The starting design is an antibody Fv set against a pyridoxamine 5'-phosphate oxidase N-terminal domain-containing protein from Pseudomonadota. None of these binders has been made or assayed; structures and binding effects alike are predictions.

Target: MKINDAIRADMENSVLCWLATVDDDGTPSVTPKEIFTSYGEEHIVIADIASSHSVHNAIARPKVCVSFVDVFRQKGFKLTGNARILAPGNADFQAFGADLLHMAGADFPIRNIIAVKIESVSRIWAPSYKLFPERSENERMQSAYATYGVQPV

Starting Fv: VH: QVQLVQSGAEVKKPGASVKVSCKASGYTFTDHQINWVRQAPRQGLEWMGMIGSRAGNTRYAQKFKDRVTMTRDTSTSTVYMELSSLRSEDTAVYYCARDDTSIGNDDALAYWGQGTLVTVSS VL: DIVMTQTPLSLSVTPGQPASISCRSSESLVNYVGFDLLYWYLHKPGQPPQLLIYLASKRYSGVPDRFSGSGSGTDFTLKISRVEAEDVGVYYCMQTLQLPFTFGGGTKVEIK

Numbering is sequential along each chain, and residues without a heavy-chain or light-chain label are the target's. Light-chain CDR1 lies along the helix from S52 to A60, while the heavy-chain loops cover R84, the loop from G89 to A91, Y39 and K117.

## Round 1

We swap I to M at heavy-chain position 103, which grazes I59 and P62, and Y to D at light-chain position 32, which hydrogen-bonds to D48 and N112 and rests against S52 and R111. Predicted association is on par with the parent, which stays. The aspartate keeps the N112 bond and gains a salt bridge to R111, perhaps offsetting the lost ring.

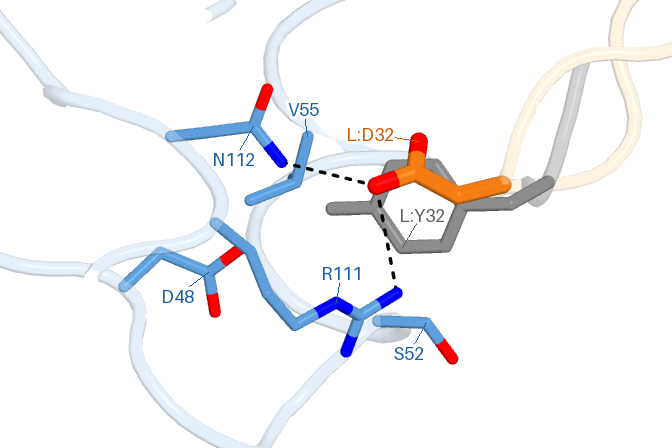
Light-chain Y to D at position 32, old side chain gray and new orange, with target D48, R111 and N112 in blue. Only one of the repeated predictions is pictured each time, with dashes for its possible hydrogen bonds; the discussion ignores those that don't recur across predictions.

## Round 2

D goes to E at heavy-chain position 106, which salt-bridges R84 and hydrogen-bonds to N90, and Y to W at light-chain position 32, against R111. The variant ranks far below the parent for predicted binding. It has no reliable placement; either site may lack room for a larger residue.

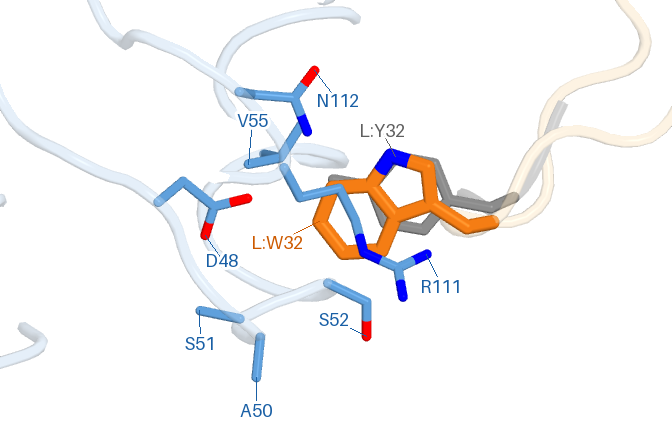
Light-chain Y to W at position 32, near D48, S52 and R111.

## Round 3

The heavy-chain swaps are G to M at position 52, skimming A91 and D92, and S to T at 102, skimming P62. With them comes V to M at light-chain position 33, nestled against S52, V55 and H56. The variant loses much predicted affinity. Its docking is uncertain, though crowding is plausible since each swap adds bulk.

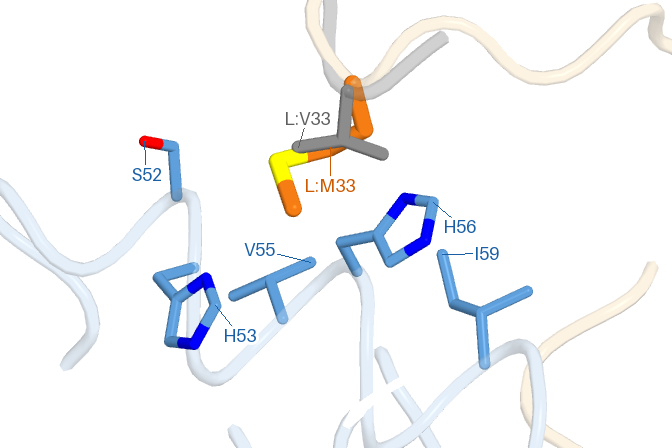
Light-chain V to M at position 33, overlaid on the parent's pose near V55 and H56.

## Round 4

G becomes Y at heavy-chain position 52, beside A91, and F becomes E at light-chain position 35, which lies on H56, I59 and A60. Modelled association is strongly disfavored relative to the parent. No dependable pose emerges, but a carboxylate probably suits that largely nonpolar patch poorly.

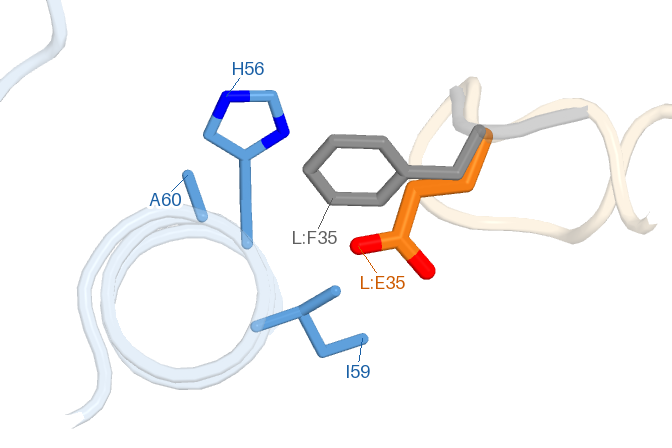
Light-chain F to E at position 35, overlaid on the parent's pose near H56, I59 and A60.

## Round 5

We swap S to F at heavy-chain position 53 and S to N at heavy-chain 102, which brush D92 and P62 respectively, plus Y to V at light-chain 32, the partner of D48 and N112. Computed binding ranks far below the parent's. Valine cannot make the tyrosine's hydrogen bonds, but without a settled complex the cause remains open.

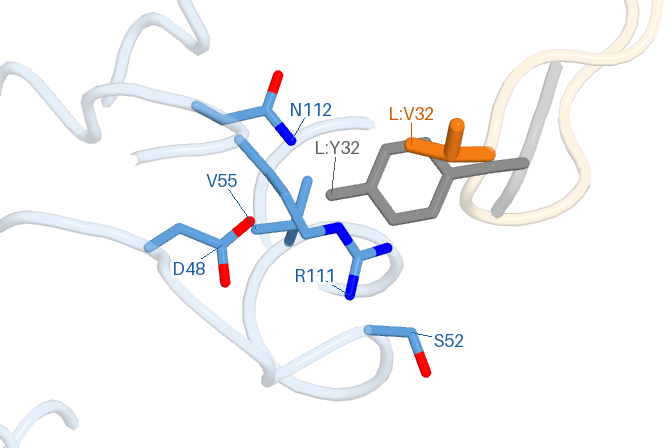
Light-chain Y to V at position 32, near D48 and N112.

## Round 6

M goes to L at heavy-chain position 50, resting on A91, and L to M at light-chain position 55, just reaching I59. Predicted affinity drops sharply. The model offers no trustworthy contacts to explain why such conservative swaps cost so much.

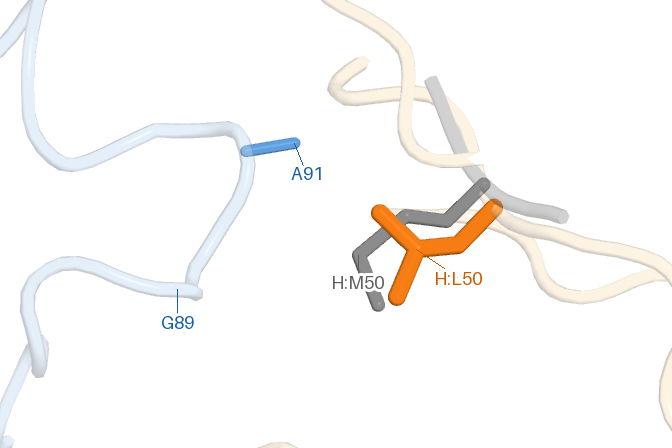
Heavy-chain M to L at position 50, near G89 and A91.

## Round 7

The heavy-chain swaps are G to F at position 52, beside A91 and D92, and S to D at 102, beside P62. Predicted association is heavily disfavored against the parent. The pose is unresolved; a ring may not fit where glycine sat.

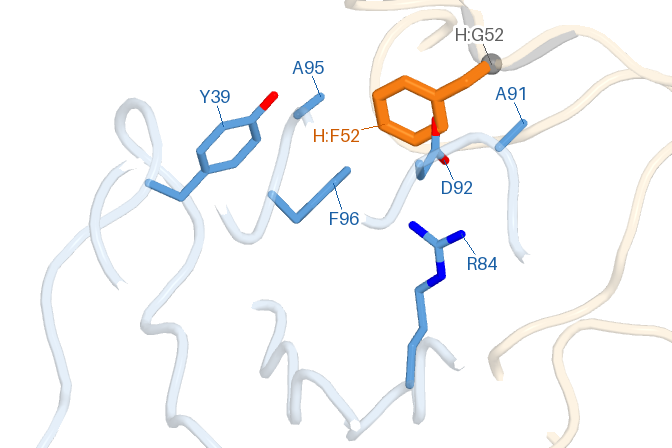
Heavy-chain G to F at position 52, overlaid on the parent's pose near A91 and D92.

## Round 8

D becomes S at heavy-chain position 100, which has no consistent target contact, and F becomes Y at light-chain position 35, on H56, I59 and A60. This variant ranks far higher for predicted binding and becomes the parent.

The tyrosine still lies on H56 and I59 and adds a hydrogen bond to the H56 backbone. The serine makes no lasting contact, yet heavy-chain G104 now forms backbone-to-backbone hydrogen bonds with I59 and I85. Heavy-chain R54 gains packing against F96, while heavy-chain T101 loses it against R84. The hydroxyl may anchor the ring while the serine lets its loop resettle, but neither swap is isolated.

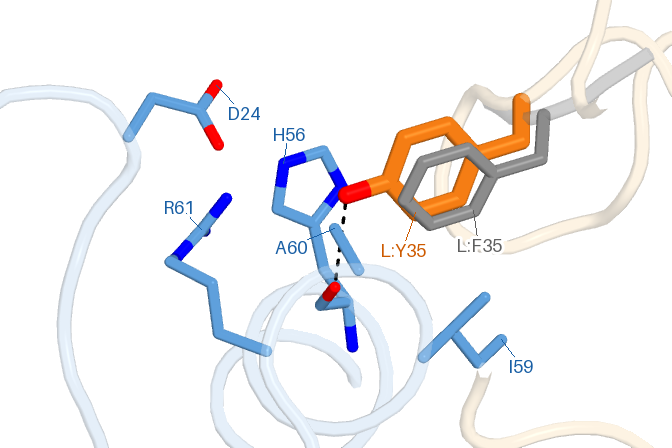
Light-chain F to Y at position 35, near H56, I59 and A60.

## Round 9

We swap S to T at heavy-chain position 53, grazing D92, and D to S at heavy-chain 106, bonded to R84 and N90. The variant loses predicted affinity. Threonine adds no contact, serine only brushes I85 and N90, and heavy-chain G104 loses its I85 bond. These uncompensated losses, including the salt bridge, probably explain the drop.

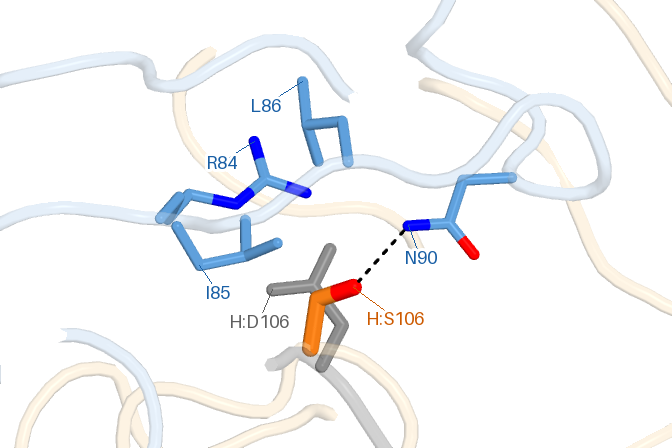
Heavy-chain D to S at position 106, near R84, I85 and N90.

## Round 10

G goes to N at heavy-chain position 52, beside A91 and D92, and Y to D at light-chain position 32, bonded to D48 and N112. Computed association is strongly disfavored relative to the parent, with no credible pose. The earlier parent tolerated this aspartate in round 1, so suspicion falls on replacing the glycine.

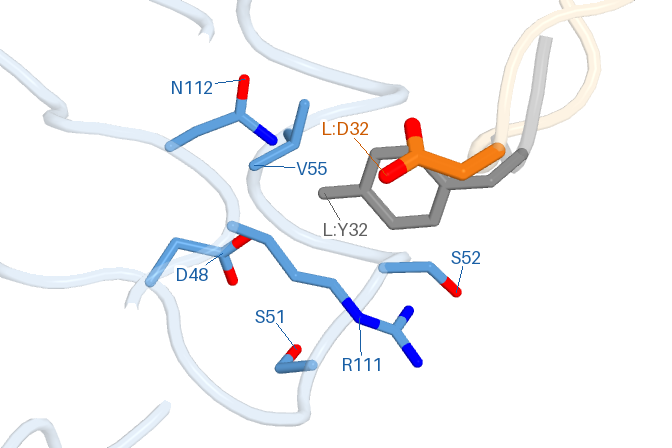
Light-chain Y to D at position 32, overlaid on the parent's pose near R111 and N112.

## Round 11

The heavy-chain swaps are N to V at position 57, skimming A91, Q94 and A95, and D to S at 106, the partner of R84 and N90. Predicted binding ranks about level with the parent, which we keep. Valine packs against A91 and serine now hydrogen-bonds to R84, though heavy-chain R59 loses its bond to the P88 backbone. The new contacts may make up for the salt bridge.

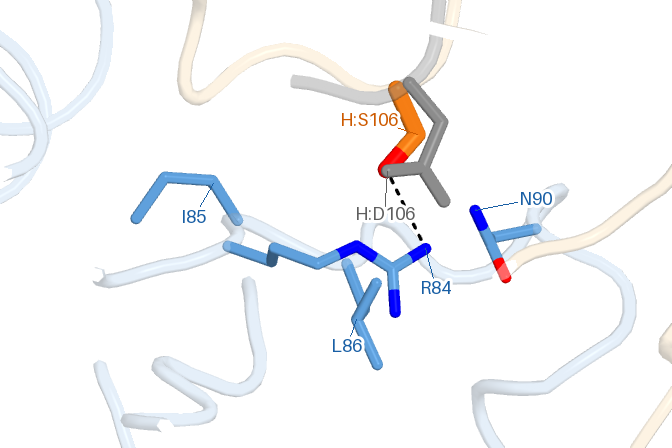
Heavy-chain D to S at position 106, beside R84 and N90.

## Round 12

Q becomes H at heavy-chain position 33, hydrogen-bonded to the A91 backbone, and S becomes R at heavy-chain 102, lightly touching A60 and P62. Modelled affinity falls steeply. Either larger side chain could disturb the fit, but the complex is too uncertain to tell.

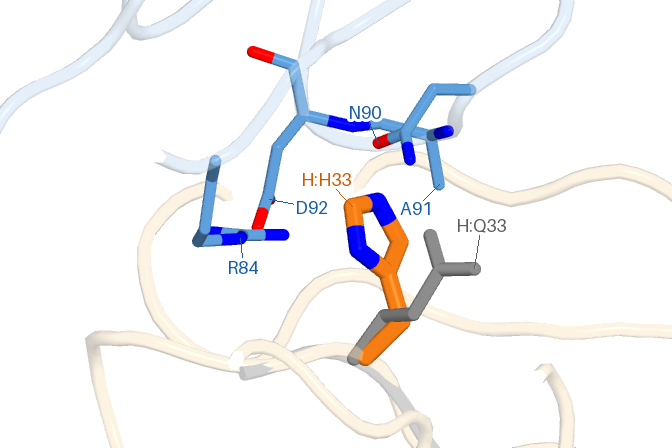
Heavy-chain Q to H at position 33, overlaid on the parent's pose near A91 and D92.

## Round 13

We swap D to N at heavy-chain position 31, which salt-bridges K117 and sits near E42, and N to D at light-chain position 31, grazing I59. Predicted association is far less favorable than the parent's. No firm pose results; losing the salt bridge or putting charge beside isoleucine could each contribute.

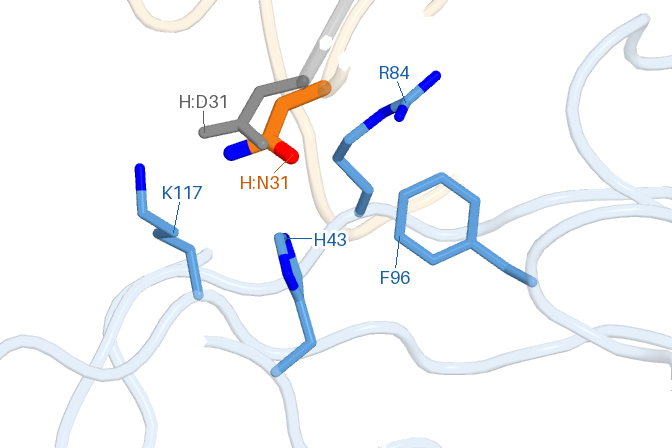
Heavy-chain D to N at position 31, overlaid on the parent's pose near R84 and K117.

## Round 14

The heavy-chain swaps are R to N at position 54, lying on Y39 and F96; N to H at 57, skimming A91, Q94 and A95; and N to Y at 105, brushing I59 and I85. The variant ranks higher for predicted binding and becomes the parent.

The asparagine retains the packing and hydrogen-bonds to Y39, the histidine stays peripheral, and the tyrosine settles against both isoleucines. Heavy-chain Q33 trades its A91 backbone bond for D92, and heavy-chain S53 gains a bond to R84 as heavy-chain D31 loses one. Covering the isoleucines plausibly helps, though no swap can be credited alone.

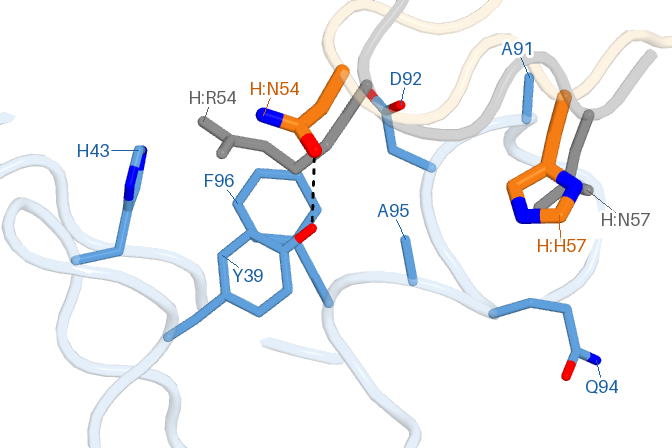
Heavy-chain R to N at position 54 and N to H at 57, near Y39, A91 and F96.

## Round 15

N goes to M at heavy-chain position 54, bonded to Y39, and R to I at heavy-chain 59, which hydrogen-bonds to the backbone of P88, G89 and N90. The variant loses predicted affinity. Methionine keeps the aromatic packing and bonds to D92 through its own backbone, isoleucine rests on A91, and light-chain L99 comes off G89. Neither new side chain can supply the old hydrogen bonds, which is the likely cost.

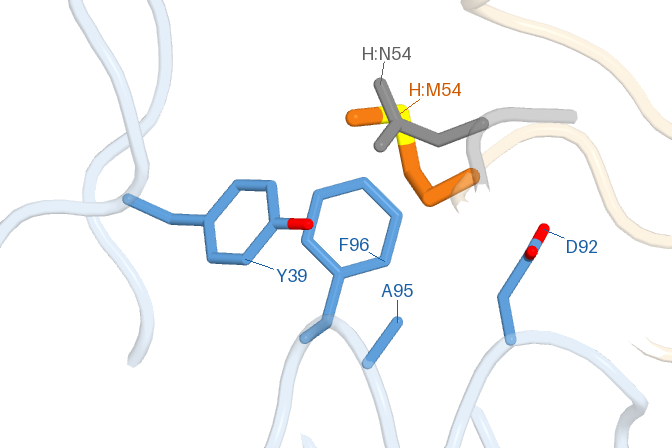
Heavy-chain N to M at position 54, near Y39, D92 and F96.

## Round 16

Q becomes N at heavy-chain position 33, bonded to N90 and D92, and R becomes Q at heavy-chain 59, bonded along P88 to N90. Modelled association is disfavored relative to the parent. Asparagine keeps only N90, and glutamine lies on G89 and A91 without hydrogen bonds. Heavy-chain S53 loses its bonds to R84 and D92, although heavy-chain D31 regains R84. The shorter side chains probably cannot span this polar network.

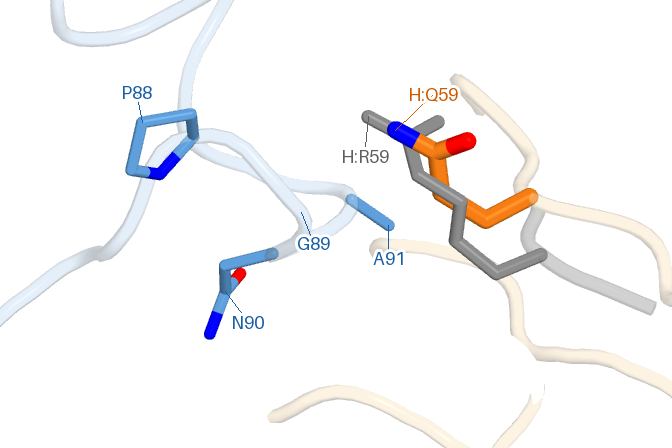
Heavy-chain R to Q at position 59, near P88, G89 and N90.

## Round 17

The light-chain swaps are Y to L at position 32, bonded to D48 and N112; Y to N at 35, holding H56 and I59; and L to P at 55, grazing I59. Predicted binding ranks far below the parent's, with no clear placement. Losing both rings may matter, and proline could distort its loop.

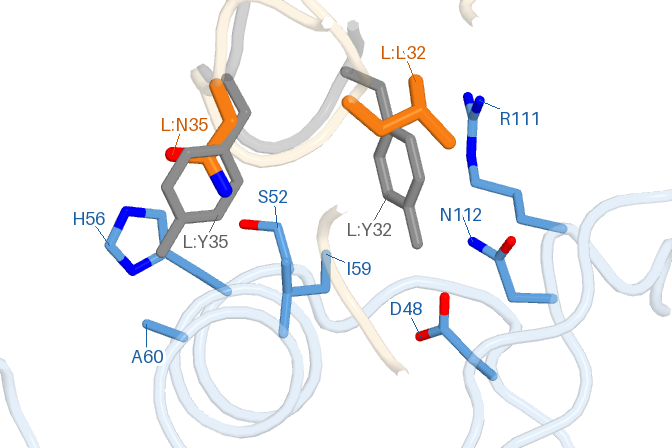
Light-chain Y to L at position 32 and Y to N at 35, overlaid on the parent's pose near D48, H56 and N112.

## What the target wants

The best design comes from round 14 and is predicted to bind far better than the start. It carries heavy-chain R to N at 54, N to H at 57, D to S at 100 and N to Y at 105, plus light-chain F to Y at 35.

Final Fv: VH: QVQLVQSGAEVKKPGASVKVSCKASGYTFTDHQINWVRQAPRQGLEWMGMIGSNAGHTRYAQKFKDRVTMTRDTSTSTVYMELSSLRSEDTAVYYCARDSTSIGYDDALAYWGQGTLVTVSS VL: DIVMTQTPLSLSVTPGQPASISCRSSESLVNYVGYDLLYWYLHKPGQPPQLLIYLASKRYSGVPDRFSGSGSGTDFTLKISRVEAEDVGVYYCMQTLQLPFTFGGGTKVEIK

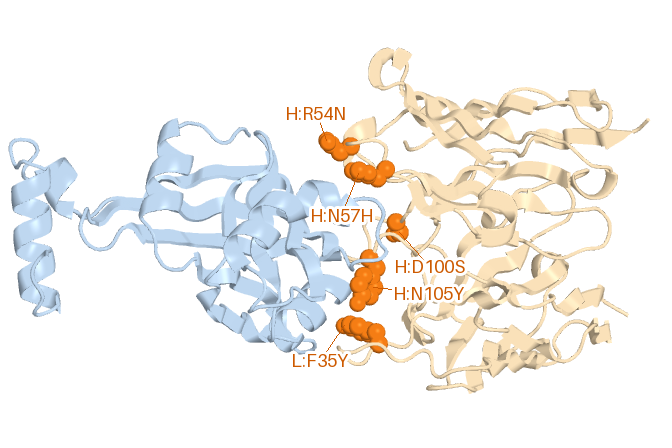
The final complex, target pale blue and binder pale orange, with side chains changed from the start as orange spheres.

Around the target helix, the predictions favor rings that can also hydrogen-bond: light-chain Y35 on H56 and light-chain Y32 reaching D48 and N112, though aspartate can serve at the latter. Compact light-chain V33 sits on V55, and heavy-chain Y105 covers I59 and I85 while heavy-chain G104 pairs with their backbones.

Elsewhere they favor polar side chains with the appropriate reach: heavy-chain R59 along the P88 to N90 backbone, heavy-chain Q33 and S53 at D92, and heavy-chain N54 at Y39. Acidic heavy-chain D31 and D106 meet target K117 and R84 respectively, and nonpolar heavy-chain M50 covers A91.

They disfavor giving up polar contacts without replacements. Every variant enlarging heavy-chain G52 or S102 also fares far worse in prediction, always alongside other swaps, so keeping both small is the cautious choice.